Fitting an antibody to a cold-shock protein

A phenylalanine lies on a strand of a Microvirga cold-shock protein, just past a short, acidic loop. That ring, the loop and a nearby helix form the site for an antibody Fv.

Target: MMTDKVKSYDEAEGFGFIQPDDAGQDVFVNAIAVERAGLSDLVAGQMASFDTFIDRRSGMIAIHDVEAA

Starting antibody: VH: QVQLVQSGAEVKKPGASVKVSCKASGYNFDEHKIHWVRQAPGQGLEWMGYILPPFVMIEYNQKFKDRVTMTRDTSTSTVYMELSSLRSEDTAVYYCARLFSLYDPEDYWGQGTLVTVSS VL: DVVMTQSPLSLPVTLGQPASISCRSSQSLLKSNGKRFLHWFQQRPGQSPRRLIYKVSDRASGVPDRFSGSGSGTDFTLKISRVEAEDVGVYYCSQSSPYTLTFGGGTKVEIK

Folding the sequences together gives this model.
């Protein structure tokens, strides 16, 4: 589990990004992960804890599990 | 300024496929969904699905899921909608659109592409 | 699946008079955070659709204040306070989520 600030989340579109502290690639989060955590959105600047994986289709770093910190 | 420019009109036979392009400009292509919406002559708007380039976030209307494929080419900022096994009821104007988001509440629609399916 | 039902299908109006269009969803659109992603589009003859109203009541940029939207969890209304000639066209409600977008059947507004 990593913890960092939400960069953006668009509830209408159903996705957003978290900027990691280590200057790594932005981490993609989708509505499925947010809803699974019992949330309707994330707010920019909010701290979130999350696990990542690499999405094979896109090569992007994506979130499997997220929770508000 | 945001623009969506679509490929030209097409005439197809039943059973063929059509691939309509939508070239985006004036914004960060990677940060917004592109939706496809069609309108048969004299009929209402019908949502077909969306793609989020370059992320593989794709949703199709269940009605079309077995016949529609949406793809993109990031180097040209272009999305494609391909509809296979065409029928006469697929005759319609096909629109691409970048629709409402919380961070940009503006909509942007392509000019539409007429696809005619006839024997 | 959410079904959006509009009424009336055809709405002849007199210039300068009010018009009202109804839209009903098969399920409540009210989210736990109080938001409702219910939108209104206008399509003038021969043109692409354009957004008038988003999130029930918010006017899109450049939309005159004679257009207003309101609603509950399932029942929504678009009002035009004084119809002008350029308001002729077909009006659609829609709902959106991260997964789907559904349009109503449309209401054709004509000057009688």
């Amino acid at each position: 589990m990593m913890t960092d600030k939400v960069k953006s989340y668009d509830e209408a579109e159903g996705f957003g990004f978290i900027q990691p502290d280590d200057a790594g690639q932005d981490v993609f989060v989708n509505a499925i992960a947010v809803e699974r955590a019992g949330l309707s959105d994330l707010v920019a600047g909010q701290m979130a804890s999350f696990d990542t994986f690499i999405d094979r289709r896109s090569g992007m770093i994506a979130i499997h599990d997220v929770e508000a910190a | 300024q945001v623009q969506l420019v679509q490929s030209g009109a097409e005439v197809k036979k039943p059973g063929a496929s059509v691939k309509v392009s939508c070239k985006a400009s004036g914004y960060n292509f990677d940060e917004h969904k592109i939706h496809w919406v069609r309108q048969a002559p004299g009929q209402g708007l019908e949502w077909m699905g969306y793609i989020l380039p370059p992320f593989v976030m794709i949703e199709y209307n269940q009605k079309f899921k077995d016949r529609v494929t949406m793809t993109r080419d990031t180097s040209t900022s272009t999305v494609y909608m391909e509809l296979s096994s065409l029928r006469s009821e697929d005759t319609a104007v096909y629109y691409c659109a970048r629709l409402f988001s919380l961070y940009d509440p503006e909509d942007y629609w392509g000019q539409g592409t007429l696809v005619t399916v006839s024997s | 699946d959410v079904v959006m039902t509009q009424s009336p299908l055809s709405l002849p109006v007199t210039l300068g008079q009010p018009a009202s269009i109804s839209c009903r969803s098969s399920q409540s659109l009210l989210k736990s955070n109080g938001k409702r992603f219910l939108h209104w589009f206008q399509q003038r003859p021969g043109q692409s659709p354009r957004r008038l109203i988003y999130k029930v009541s918010d006017r899109a940029s450049g939309v005159p204040d004679r257009f207003s939207g309101s609603g509950s969890g399932t029942d929504f209304t678009l009002k035009i306070s004084r119809v002008e000639a350029e308001d002729v066209g077909v009006y659609y409600c829609s709902q959106s989520s991260p997964y789907t977008l559904t349009f109503g059947g449309g209401t054709k507004v004509e000057i009688k």

Numbering runs sequentially along each chain. Every structure and outcome here is a computer model's reading of the interface, with nothing measured at the bench. Each candidate is built on, and compared with, the best design so far, called the template.

What comes of heavy-chain p.Ser101Tyr + light-chain p.Pro98Gln + p.Tyr99Ile? On the target, the serine touches Glu13, the proline Gly14 and Ala31, and the tyrosine Ile32 and Glu35.

Prediction: Binding is computed to be much weaker, and the template stands. No reliable pose emerges, so the damage cannot be traced to one mutation.

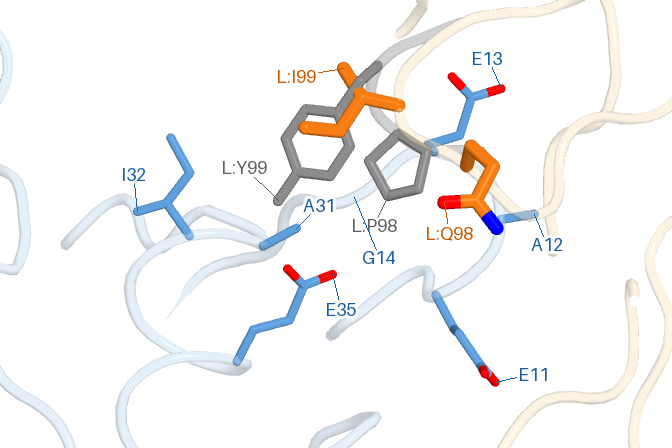
Light-chain p.Pro98Gln + p.Tyr99Ile, overlaid on the earlier pose near Gly14, Ala31, Ile32 and Glu35, with old side chains gray, new ones orange and target residues blue. In every panel, a dashed line is a polar contact in that particular model; the text follows the consensus of the predictions, so the two can differ.

What about heavy-chain p.Asp30Asn, where the aspartate has no lasting contact with the target?

Prediction: Predicted affinity hardly moves, and the mutation is dropped. Asparagine makes no lasting contact either, probably leaving this charge of little consequence.

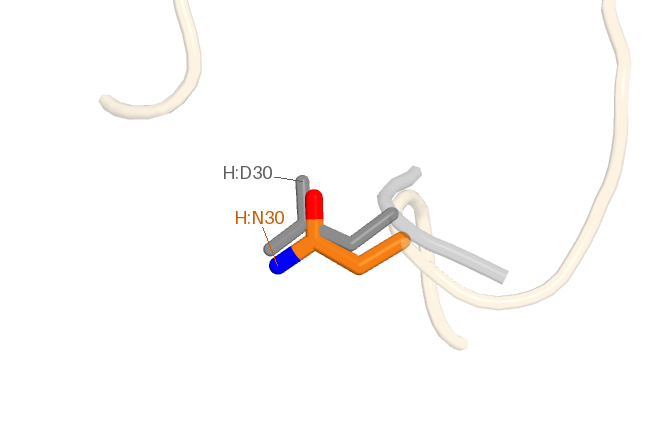
Heavy-chain p.Asp30Asn, with no target residue near enough to draw.

How does heavy-chain p.Pro54Phe + p.Leu102Ile fare? The proline grazes target Ser58. The leucine rests against target Asp10, Glu11 and Ala12, with a backbone hydrogen bond to Asp10.

Prediction: The pair is predicted to be tolerated but is not kept. Phenylalanine reaches target Phe17, Phe28 and Met60, while isoleucine retains only the Asp10 contacts. Gain and loss may cancel.

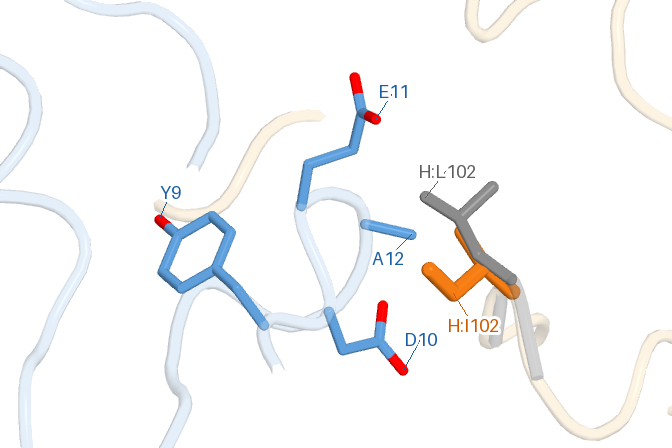
Heavy-chain p.Leu102Ile beside target Asp10, Glu11 and Ala12.

What follows from light-chain p.Asn33Lys + p.Ser97Asn? The asparagine hydrogen-bonds to target Glu11 and Ser40, and the serine brushes target Ala12.

Prediction: Predicted binding stays level, and the template is unchanged. Lysine finds no steady partner, and the new asparagine still only brushes Ala12, suggesting the lost bonds are dispensable here.

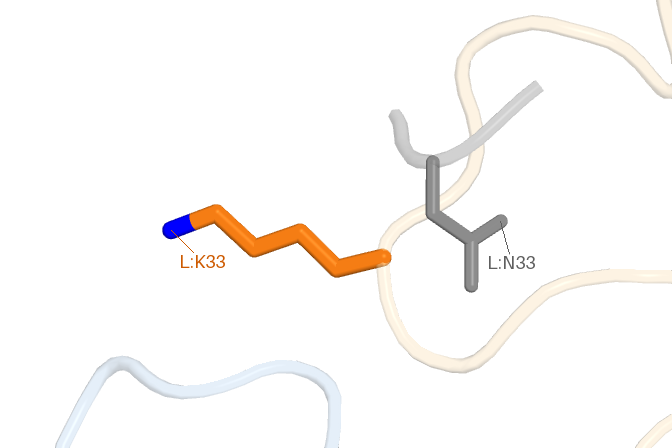
Light-chain p.Asn33Lys, with the old binder overlaid on the new pose and no target residue in range.

What does heavy-chain p.Leu102Glu + p.Tyr103Glu + light-chain p.Tyr99His do? The leucine lines the acidic loop, the heavy-chain tyrosine contacts target Tyr9 and Asp10, and the light-chain tyrosine contacts target Ile32 and Glu35.

Prediction: The modelled interface improves, and this becomes the template. Both glutamates bond to Asp10 through their backbones, and histidine keeps a hydrogen bond to Glu35. Heavy-chain His32 gains a bond to target Glu13, and light-chain Lys31 a salt bridge to target Glu11. These gains may outweigh the added acid near Glu11, though no single mutation can be credited.

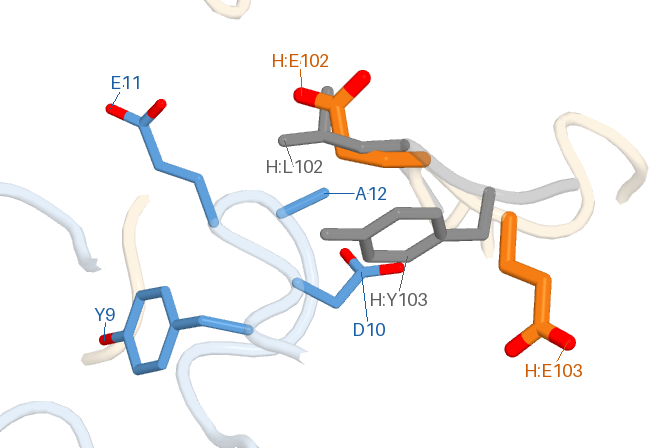
Heavy-chain p.Leu102Glu + p.Tyr103Glu alongside target Tyr9, Asp10, Glu11 and Ala12.

And heavy-chain p.Met57Glu + light-chain p.Phe37Lys? The methionine lies against target Phe15, Phe28 and Asn30, the phenylalanine against target Glu11 and Ala12.

Prediction: Predicted affinity decreases sharply, so both are discarded. Glutamate bonds to Asn30 but leaves the rings. Lysine pairs with Glu11, while light-chain Lys31, Asn33 and Lys35 lose their bonds to it. One new salt bridge seems poor payment for that network and the hydrophobic packing.

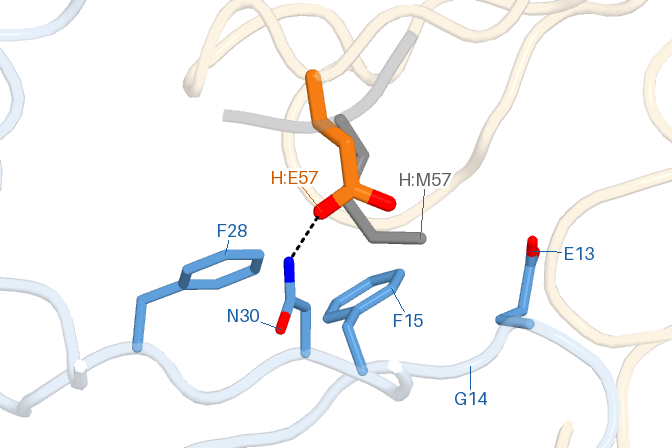
Heavy-chain p.Met57Glu near target Phe15, Phe28 and Asn30.

Where does heavy-chain p.Leu52Ile + p.Ser101Tyr lead? The leucine sits on target Phe15 and Phe28, the serine against target Glu13.

Prediction: The pair is predicted to be severely damaging and is rejected. Again a candidate with tyrosine at 101 has no dependable pose. Crowding is plausible, but that mutation is never tested alone.

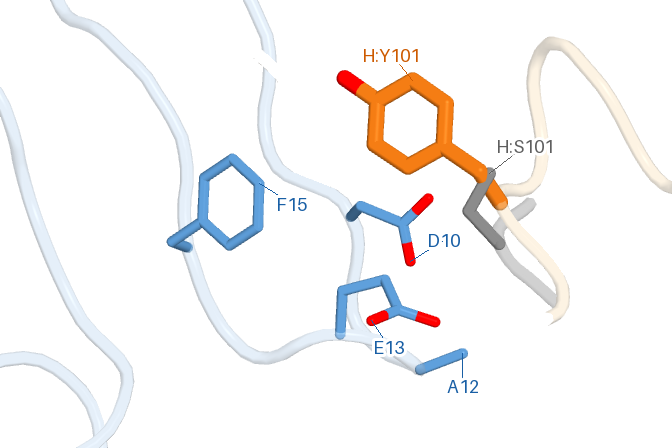
Heavy-chain p.Ser101Tyr among target Asp10, Ala12, Glu13 and Phe15.

What happens with heavy-chain p.Leu52Asp + p.Glu103Tyr? The leucine covers the same two rings, and the glutamate's backbone bonds to target Asp10.

Prediction: The modelled interface deteriorates badly, and the template holds. Aspartate scarcely reaches the rings, and the restored tyrosine only skims target Tyr9 and Asp10. A short, charged side chain is probably a poor cover for an aromatic surface.

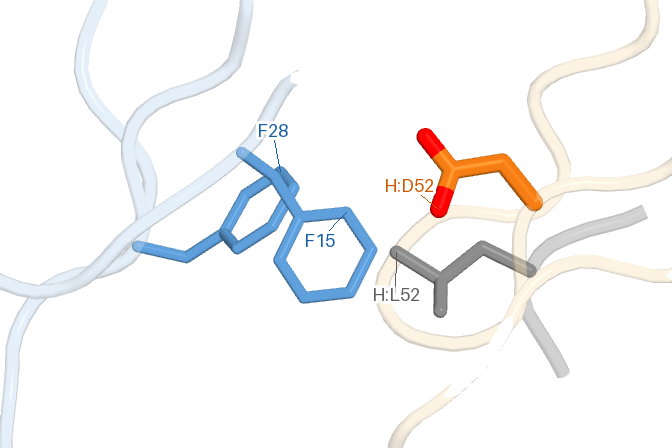
Heavy-chain p.Leu52Asp facing target Phe15 and Phe28.

What is the effect of heavy-chain p.Glu31Asn + p.His32Arg? The glutamate grazes target Glu13 and Phe15, and the histidine hydrogen-bonds to Glu13.

Prediction: Predicted binding is stronger, and both mutations join the template. Arginine lies against Glu13 and forms a salt bridge, while asparagine stays peripheral. Heavy-chain Lys33 adds a backbone bond to Glu13. Removing an acid and adding a base likely suits this negative loop.

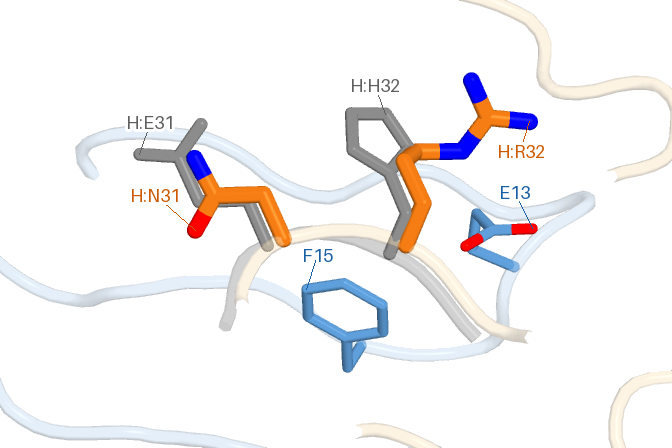
Heavy-chain p.Glu31Asn + p.His32Arg by target Glu13 and Phe15.

How about heavy-chain p.Lys33Arg, where lysine already touches and hydrogen-bonds to target Glu13?

Prediction: The swap is computed to be neutral, so lysine stays. Arginine adds a salt bridge to Glu13 and a bond to the backbone of target Ala12. Perhaps heavy-chain Arg32 already satisfies that charge.

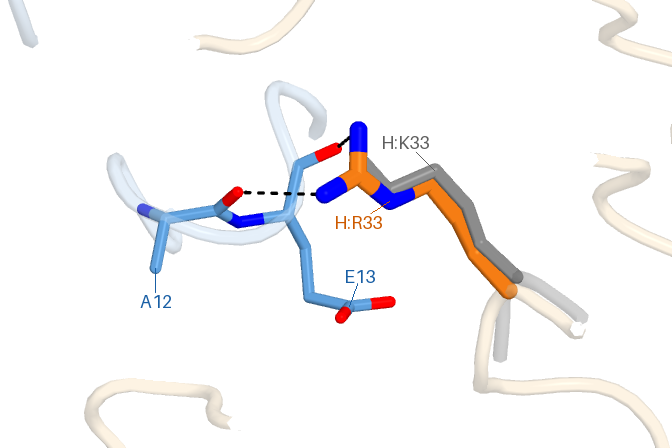
Heavy-chain p.Lys33Arg next to target Ala12 and Glu13.

What does heavy-chain p.Phe55Met bring, replacing a ring that only just meets target Asp55?

Prediction: Predicted affinity increases, and methionine is carried forward. Its backbone hydrogen-bonds to target Arg57. This lone mutation earns the credit, possibly because a flexible side chain lets the antibody loop settle closer.

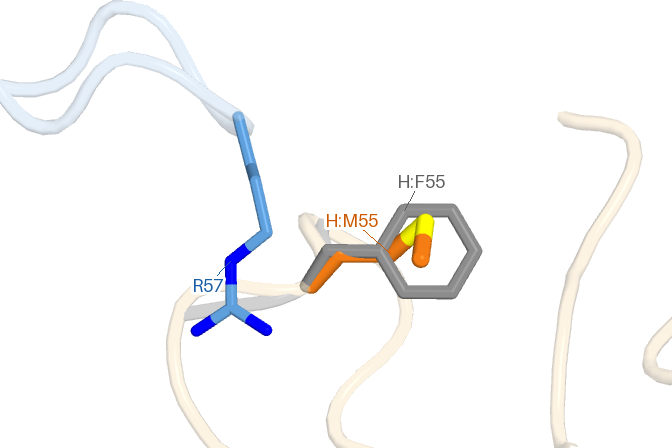
Heavy-chain p.Phe55Met with target Arg57.

What results from heavy-chain p.Asn31Leu + p.Phe100Trp + p.Ser101Glu? On the target, the asparagine skims Glu13 and Phe15, the phenylalanine touches Ala12, and the serine touches Glu13.

Prediction: The combination is computed to be highly unfavorable and is set aside. Leucine reaches target Phe15 and Phe17, and tryptophan keeps Ala12. Glutamate, however, lands near target Asp10 and Glu13, and heavy-chain Arg32 loses its salt bridge. Repulsion is a likely contributor.

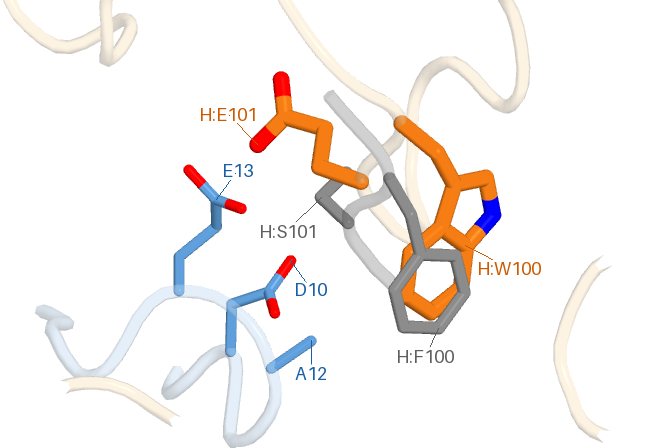
Heavy-chain p.Phe100Trp + p.Ser101Glu near target Asp10, Ala12 and Glu13.

How does heavy-chain p.Ile58Tyr + light-chain p.Lys35Tyr + p.Phe37Tyr turn out? The isoleucine brushes target Arg57, the lysine forms a salt bridge with target Glu11, and the phenylalanine touches Glu11 and Ala12.

Prediction: Predicted binding is weaker, and none is adopted. Heavy-chain Tyr58 bonds to Arg57, but light-chain Tyr35 has no stable contact and Tyr37 keeps only Ala12. Losing the salt bridge may be the main cost.

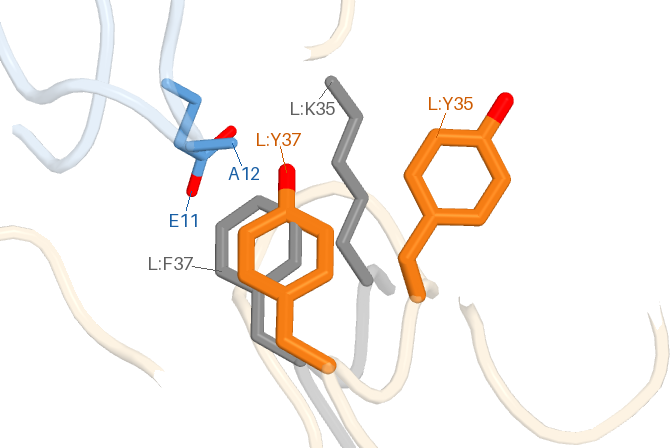
Light-chain p.Lys35Tyr + p.Phe37Tyr beside target Glu11 and Ala12.

What of heavy-chain p.Leu52Tyr + light-chain p.Phe37Tyr? The leucine rests on target Phe15 and Phe28, the phenylalanine on target Glu11 and Ala12.

Prediction: The pair is predicted to be advantageous and enters the template. Heavy-chain Tyr52 sets its ring against both phenylalanines. With light-chain Lys35 present this time, Tyr37 keeps both contacts and hydrogen-bonds to Glu11. Either tyrosine, or both, could explain the gain.

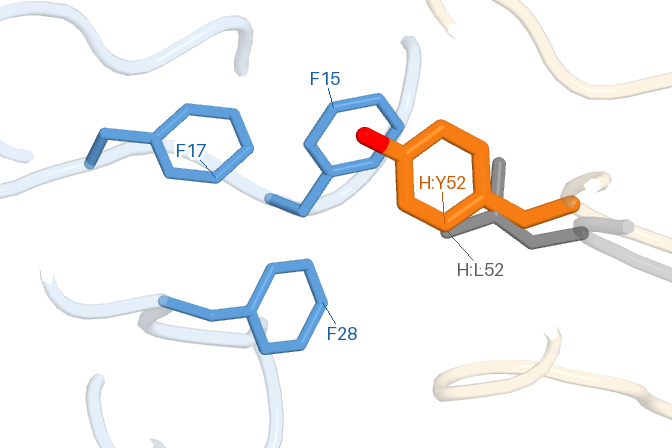
Heavy-chain p.Leu52Tyr with target Phe15, Phe17 and Phe28.

What follows heavy-chain p.Val56Pro + p.Ser101Ala + light-chain p.Lys31Glu? On the target, the valine touches Phe28, Asp55 and Met60, the serine Glu13, and the lysine Glu11.

Prediction: Predicted affinity decreases steeply, and the template remains. Proline loses the valine's contacts, heavy-chain Met55 loses its bond to target Arg57, and glutamate leaves Glu11. Alanine still touches Glu13. A reshaped loop and a reversed charge may both contribute.

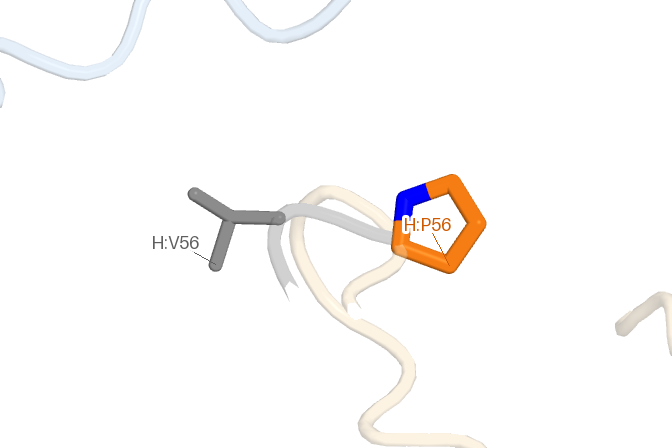
Heavy-chain p.Val56Pro, with the old binder overlaid on the new pose and no target residue close enough to show.

What about heavy-chain p.Glu102Ile + light-chain p.His99Tyr? The glutamate holds target Asp10, while the histidine touches target Ile32 and bonds to Glu35.

Prediction: The modelled interface is about as good as before, and neither is retained. Isoleucine keeps the backbone bond and adds target Glu11 and Ala12. Tyrosine trades Glu35 for the backbone of target Ala31 and Ile32, while light-chain Tyr37 loses its packing. The exchanges seem to balance.

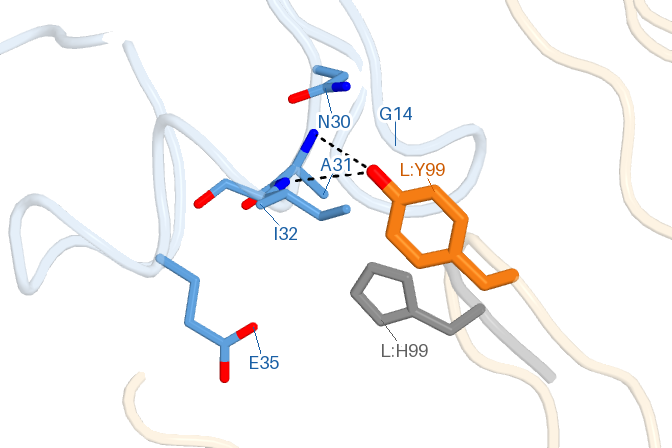
Light-chain p.His99Tyr near target Ala31, Ile32 and Glu35.

The best design carries heavy-chain p.Glu31Asn + p.His32Arg + p.Leu52Tyr + p.Phe55Met + p.Leu102Glu + p.Tyr103Glu and light-chain p.Phe37Tyr + p.Tyr99His. Its predicted binding is far stronger than the starting antibody's, with a confidently modelled interface.

Final antibody: VH: QVQLVQSGAEVKKPGASVKVSCKASGYNFDNRKIHWVRQAPGQGLEWMGYIYPPMVMIEYNQKFKDRVTMTRDTSTSTVYMELSSLRSEDTAVYYCARLFSEEDPEDYWGQGTLVTVSS VL: DVVMTQSPLSLPVTLGQPASISCRSSQSLLKSNGKRYLHWFQQRPGQSPRRLIYKVSDRASGVPDRFSGSGSGTDFTLKISRVEAEDVGVYYCSQSSPHTLTFGGGTKVEIK

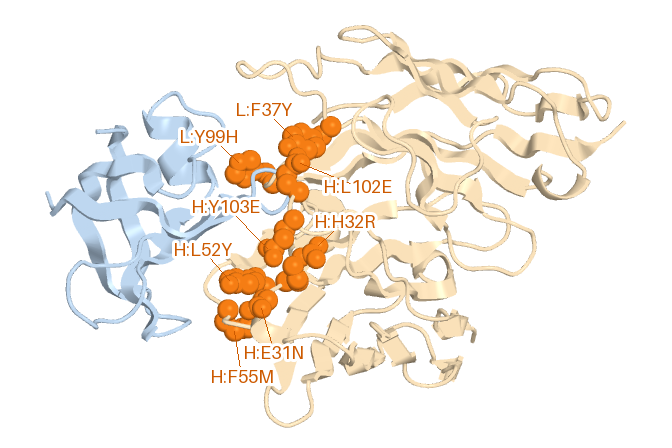
The final complex, with the target pale blue, the binder pale orange and side chains that differ from the start as orange spheres.

The predictions favor bases and hydrogen-bond donors around the target's acidic loop: heavy-chain Arg32 and Lys33 at Glu13, and light-chain Lys31, Lys35 and Tyr37 at Glu11. Target Asp10 is held through the backbone of heavy-chain 102 and 103, and position 102 accepts acidic or hydrophobic side chains.

Over target Phe15 and Phe28, they favor aromatic or hydrophobic cover from heavy-chain Tyr52 and Met57, with Val56 alongside and Met55 bonding through its backbone to target Arg57. At the target's helix, light-chain Pro98 provides packing, and histidine or tyrosine serves at 99.

The modelled results argue against acids facing the rings, proline at heavy-chain 56, and removing the lysines near target Glu11. Heavy-chain Ser101 looks safest left alone, since every candidate replacing it fares much worse, although each also carries other mutations.